# Mutating a minibinder against an ATP synthase epsilon chain

The target is the ATP synthase epsilon chain from Candidatus Lambdaproteobacteria, or possibly one domain of it.

Target sequence: MSLILEIITPKARMVEVETTEVTLPGELGELGVLAGHIPLLTSLKSGVLRYQSVKETKAFAIHFGFAEIFNNRVTVLAKEAEAGALIDGAHAQAEVQRLHEALNSCEKSSKEEAKLIQELTKAETRLLASKS

Starting binder: DEEEALKFLEKLKEKLEYLVEDFIESFENEDDDAEFERLVIKLLRRLIKRLEKRLGKLKKKIQ

Predicted complex (target, then binder):
């Protein structure tokens, strides 16, 4: 009838909760999961994971990961994960702006550009998760 | 198409293996919760085993 959601990073089990719906940032697009979902293994791109908690939707910023769906359990392994409610939205917005400016001035096709793109993706994800 | 499915699963395995390396590296650098680390390693091994099983079944179908 319901799902168990687990979010695990190298540092901690960030979440272990019962929920009715999980939305995952799948590599091929957003993936919605309800009870009875077929078994699935997939990678996750940087993006926002959402799940239902009683009266509200909760969000996590996921920064590269992997998910298993099996027997009404959604297990997320992520390199980094942050609860949206704990993200400083103003700081994330300032980081997005700073990184855009840095990208505009950096040398194209450089190692620096590639690193800045990764940082920008992470900052944008953090901003989106903070607004949930 | 079974050949496209094989390529997808092999790519997925590579991504899982990369994530496993990140987890192991983090455990070696901080190493302060042996019970948690043990549980996560067990989970990672289970996921790798399941993915390898699916790859094996698909390789048999292709010959």
């Amino acid at each position: 009838m319901s799902l168990i959601l687990e979010i695990i990073t190298p540092k901690a089990r960030m979440v272990e909760v019962e929920t009715t719906e999980v939305t995952l940032p799948g590599e091929l697009g957003e993936l919605g999961v309800l009870a009875g979902h077929i078994p699935l293994l997939t990678s996750l791109k940087s993006g926002v994971l959402r799940y239902q908690s009683v009266k509200e939707t909760k969000a996590f910023a996921i920064h590269f990961g992997f998910a298993e769906i099996f027997n009404n359990r959604v297990t997320v392994l992520a390199k980094e994960a942050e609860a949206g409610a704990l993200i400083d939205g103003a700081h994330a917005q300032a980081e997005v702006q700073r990184l855009h400016e840095a990208l505009n001035s950096c040398e194209k096709s450089s190692k620096e550009e590639a690193k800045l793109i990764q940082e920008l993706t992470k900052a944008e994800t953090r901003l989106l998760a903070s607004k949930s | 198409d079974e050949e496209e499915a094989l390529k997808f699963l092999e790519k997925l395995k590579e991504k899982l293996e990369y994530l496993v390396e990140d987890f192991i590296e983090s455990f070696e650098n901080e190493d302060d919760d042996a019970e948690f680390e043990r549980l996560v390693i067990k989970l990672l091994r289970r996921l790798i085993k399941r993915l390898e099983k699916r790859l094996g079944k698909l390789k048999k179908k292709i010959q």

The 63-residue binder lays two helices across target strands and loops. On helix 1, L12, L16 and L19 cover the patch around target F66, while F23 meets target I8, T9, P10, L77 and A78. On helix 2, F36 rests against target I8 and K11 to R13, and L43, L44 and L47 surround target L77. Salt bridges reach target E27, E68 and K79.

All structures and all judgments of binding here are computed, not measured. Each step mutates the baseline, the best binder so far.

## Step 1: V40T and L47F

Problem: Is this pair predicted to be neutral for binding?

Solution: No, it is detrimental. Binder T40, like the valine, only grazes target I8. F47 keeps the leucine's contacts with target E68 and L77 and adds L41, F66 and T75, but binder F23 loses target A78. The larger ring may shift the fit.

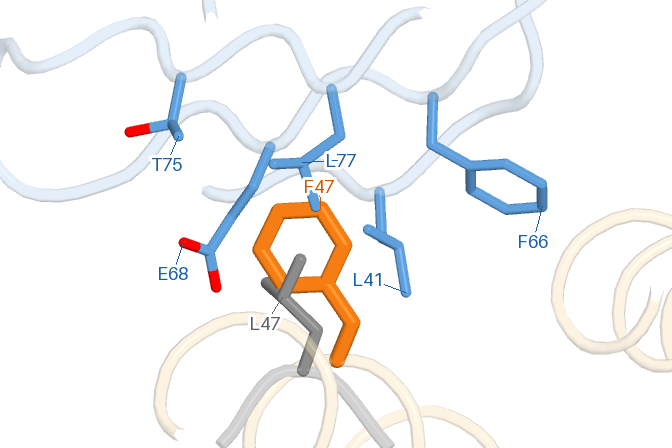
L47F beside target L41, F66, E68, T75 and L77, with the old side chain gray, the new orange and target residues blue. These views use one predicted model apiece and draw its polar contacts as dashes; the description keeps to bonds found in a majority of the models.

## Step 2: K15R, F23E, F36W and L44Y

Problem: Is this variant expected to bind less well than the baseline?

Solution: Yes, far less well. No reliable pose emerges, so its contacts are unknown. Putting charged glutamate at binder position 23, where a ring covered target I8 and L77, is one plausible cause.

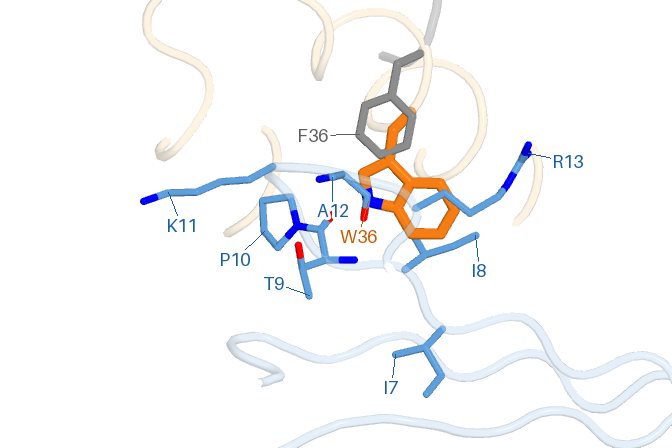
F36W, overlaid on the earlier pose, near target residues I7 to R13.

## Step 3: D32M, L44F, R50V and L55I

Problem: What happens to predicted binding with these mutations?

Solution: It improves. In the binder's loop, M32 reaches target K11, whereas aspartate had no steady partner. Binder F44 stays on target L77, and I55 stays off the interface. V50 trades arginine's salt bridge to target E68 and contact with F70 for packing against L41. Added nonpolar contact may explain the gain. This variant becomes the baseline.

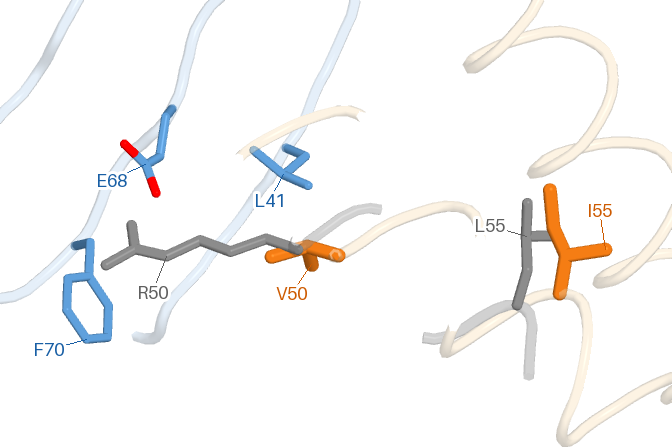
R50V and L55I, with target L41, E68 and F70.

## Step 4: F23I and F36M

Problem: Will the target be bound less tightly in the model?

Solution: Yes, less tightly. Binder I23 keeps target P10 and L77 and picks up K79, but lets go of I8, T9 and A78. M36 holds target A12 while losing I8 and R13. Neither seems to replace a broad, flat ring.

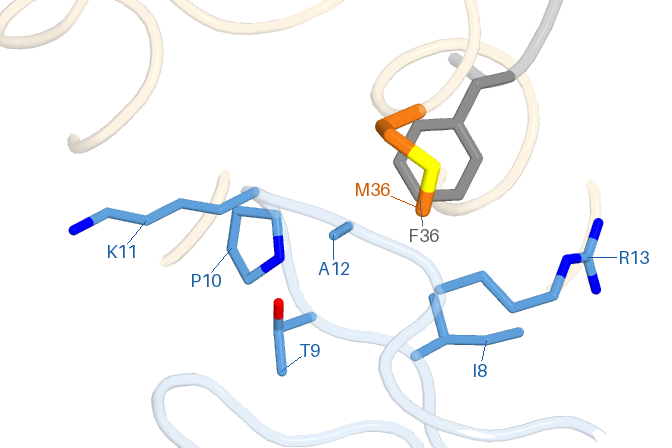
F36M beside target residues I8 to R13.

## Step 5: F27I and F44Y

Problem: Would predictions prefer this variant over the baseline?

Solution: No, the baseline wins by a wide margin. Binder position 27 leaves target P10, and F23 loses target I8, T9 and A78. Y44 still meets target L77, though its hydroxyl may sit poorly in nonpolar surroundings.

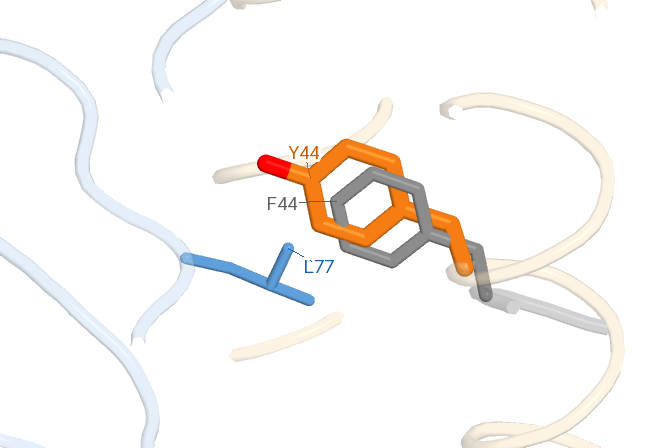
F44Y beside target L77.

## Step 6: F23I and L47I

Problem: Do these mutations leave computed binding unchanged?

Solution: No, they are strongly detrimental, and the binder cannot be placed with confidence. Its F23 covered the target I8 to P10 stretch, and L47 touched target F66 and E68. Isoleucine, branched close to the backbone, may fit either site or its helix poorly.

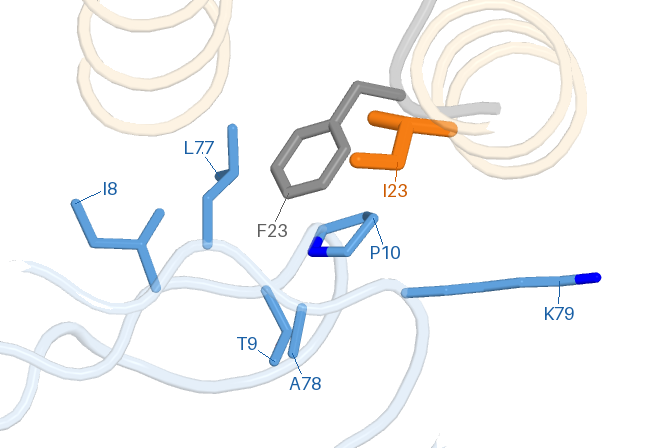
F23I with target I8, T9, P10, L77, A78 and K79.

## Step 7: F8Y and F23Y

Problem: Is this variant predicted to bind less well than the baseline?

Solution: No, it binds better. Binder Y23 preserves the phenylalanine's packing and adds hydrogen bonds to the backbone of target I8 and A78. A hydroxyl with partners can repay the cost of leaving water, which probably helps. Binder Y8 also settles against target L28, previously only brushed, so the credit may be shared. Both mutations enter the baseline.

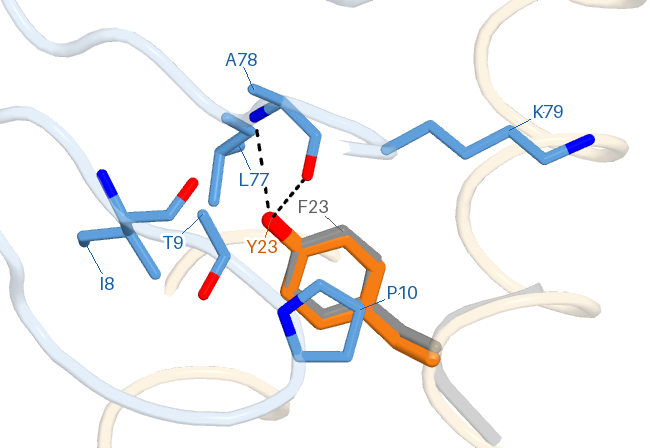
F23Y with target I8, T9, P10, L77, A78 and K79.

## Step 8: Y8L, Y23I, S26V and L39W

Problem: How does modelled binding respond to this set?

Solution: It gets much weaker. Binder I23 retains only target P10, losing the backbone hydrogen bonds, and L8 leaves target L28. V26 stays on target P10, and W39 reaches target I8, apparently without making up for the lost tyrosines.

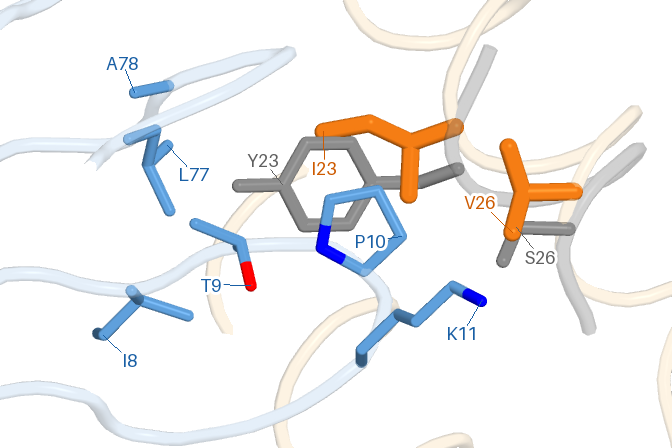
Y23I and S26V with target I8 to K11, L77 and A78.

## Step 9: L16Y and L43Y

Problem: Is a looser hold on the target expected?

Solution: Yes, much looser, with no dependable pose. The binder's leucines lay against target F66 and L77, respectively. Bulkier, more polar tyrosines may not fit both sites together.

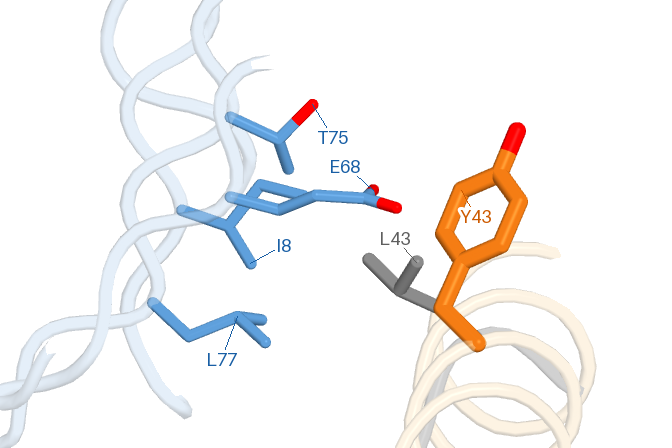
L43Y, overlaid on the earlier pose, with target I8, E68, T75 and L77.

## Step 10: K15N, L19F, F44V and L47I

Problem: Would this variant be favored over the baseline in predicted binding?

Solution: No, the baseline is far better. Binder N15 touches target F66 but forfeits the E27 salt bridge. V44 nearly leaves target L77, and I47 exchanges target F66 for L41. F19 spreads onto target F64, F66 and A78, possibly displacing binder Y23, which loses its packing on target I8 and A78 and its hydrogen bond to A78.

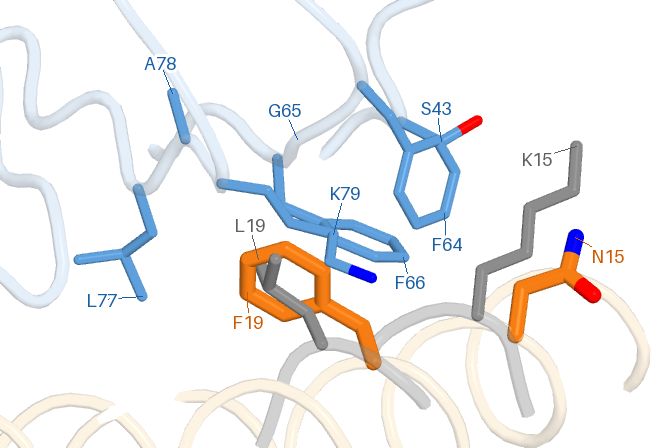
L19F and K15N with target S43, F64 to F66 and L77 to K79.

## Step 11: D22I and S26T

Problem: Is this change computed to be neutral?

Solution: No, it is beneficial. Binder I22 gives up the salt bridge to target K79 but still packs against it, plausibly along the lysine's nonpolar stem, while binder Y18 gains a hydrogen bond to K79. T26 remains on target P10, offering an extra methyl group. Binder K15 and L51 also gain target F64 and F66, respectively. This is the new baseline.

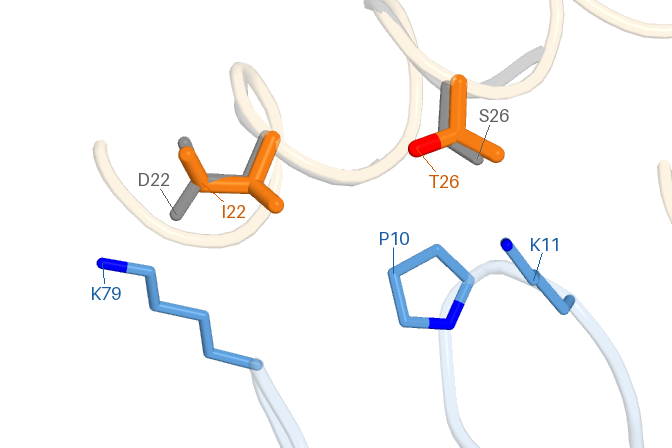
D22I and S26T with target P10, K11 and K79.

## Step 12: K15E, Y18H, M32F and L39I

Problem: Does the model have this variant binding less well than the baseline?

Solution: Yes, less well. Binder E15 hydrogen bonds to target S43, but the reversed charge ends the salt bridge to E27. H18 keeps target F64 and loses the K79 hydrogen bond. F32 still meets target K11 and I39 still skims R13, so the lost polar links are the likelier explanation.

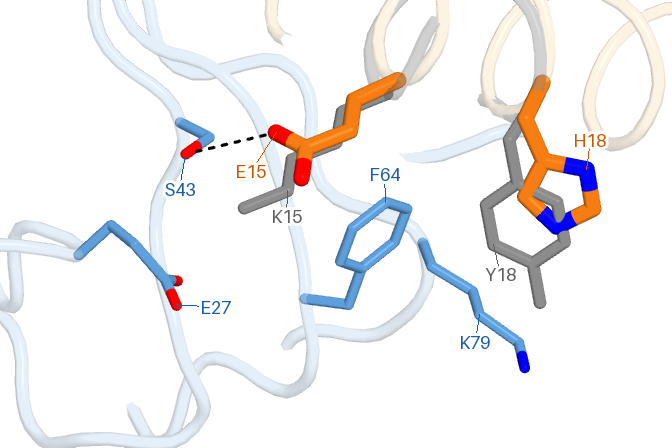
K15E and Y18H with target E27, S43, F64 and K79.

## Step 13: V40T and L43T

Problem: What do these threonines do to predicted binding?

Solution: Very little; it is roughly unchanged. Binder position 40 still grazes target I8, while T43 largely withdraws from target L77 and Y23 loses that contact. Leucine therefore seems dispensable at 43. Tolerance of V40T here also casts suspicion on L47F in step 1. The baseline stays.

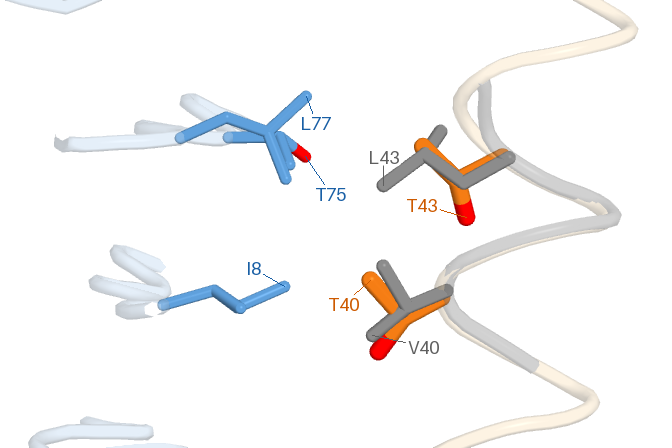
L43T and V40T with target I8, T75 and L77.

## Step 14: K49R and R54M

Problem: Will the target be held less tightly, according to the prediction?

Solution: No, about equally tightly. Binder position 49 has no lasting target contact with either side chain, and 54 only skims target L41 before and after. Both appear peripheral, and neither mutation is kept.

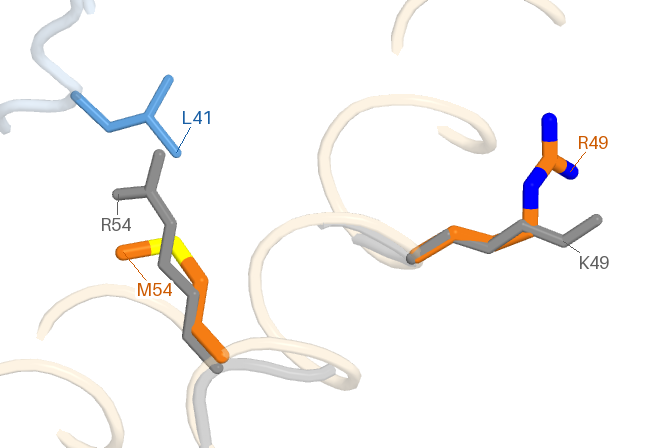
R54M and K49R, with target L41.

## Step 15: L12V and F36L

Problem: Would the model choose this variant over the baseline?

Solution: No, it strongly prefers the baseline. Binder V12 keeps target F66 but loses L41, T42 and S43. L36 keeps target A12 but loses I8, K11 and R13. The smaller side chains probably leave gaps at both sites.

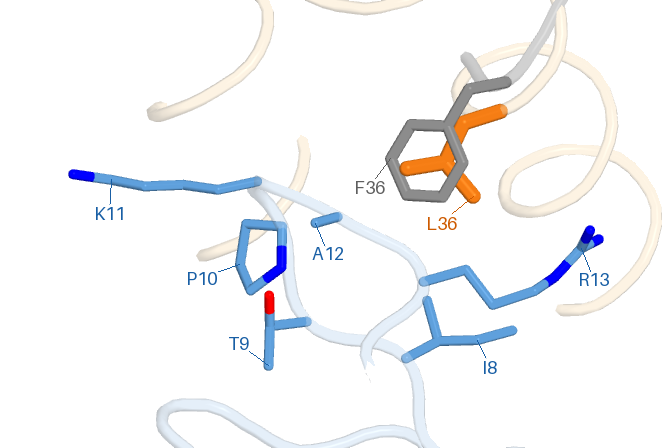
F36L beside target residues I8 to R13.

## Step 16: Y23H and L43Y

Problem: Are these mutations expected to be neutral?

Solution: No, they are highly detrimental. Binder H23 touches only target T9 and P10, without the backbone hydrogen bonds. Y43 hydrogen bonds to target E68 and packs against E68, T75 and L77, yet the design suffers. Histidine's shorter reach is a likely cause, although L43Y also appears in the poor variant of step 9.

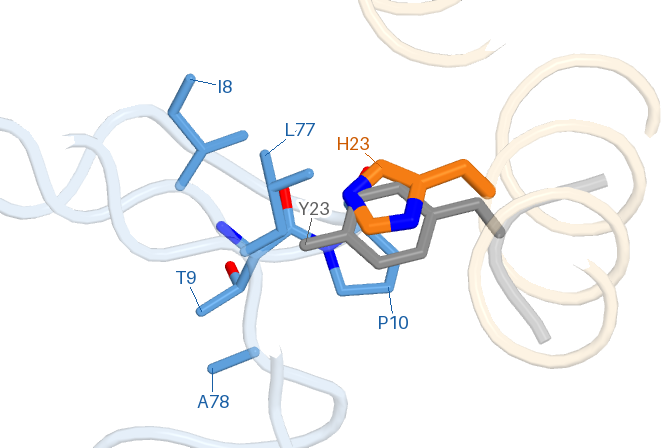
Y23H with target I8, T9, P10, L77 and A78.

## What this target wants from a binder

The best design comes from step 11 and carries F8Y, D22I, F23Y, S26T, D32M, L44F, R50V and L55I. It is predicted to bind far better than the start, with a confidently modelled interface.

Final binder: DEEEALKYLEKLKEKLEYLVEIYIETFENEDMDAEFERLVIKLFRRLIKVLEKRIGKLKKKIQ

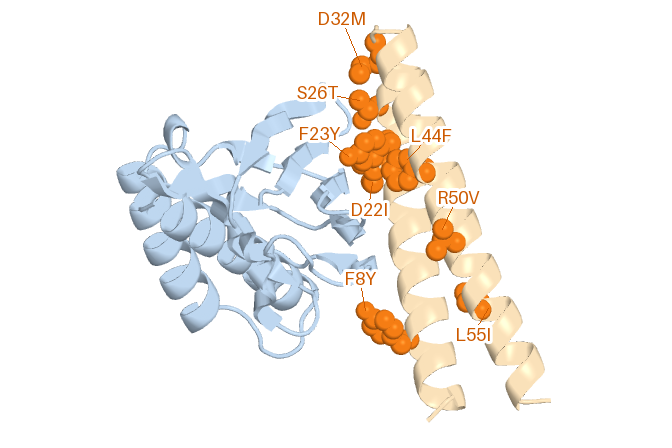
The final complex, target pale blue and binder pale orange, with side chains that differ from the start as orange spheres.

Because mutations come in groups, individual preferences are inferences. The predictions favor aromatic rings by the target's I8 to R13 stretch: tyrosine at binder 23, bonding to the backbone of target I8 and A78, and phenylalanine at 36. They favor leucines at binder 12, 16, 19 and 47 around target F66, and phenylalanine at 44 against target L77.

At the edges, they favor binder K15 paired with target E27, Y18 and I22 against target K79, T26 on target P10, M32 on target K11 and V50 on target L41. Binder positions 40, 49 and 54 look tolerant, and 43 accepts threonine.

The predictions argue against shrinking binder positions 12, 23 or 36, removing the positive charge at 15, or placing tyrosine at 43 or 44. Larger rings at 19 or 47 touch more of the target, but accompany lost contacts at 23 and weaker predicted binding.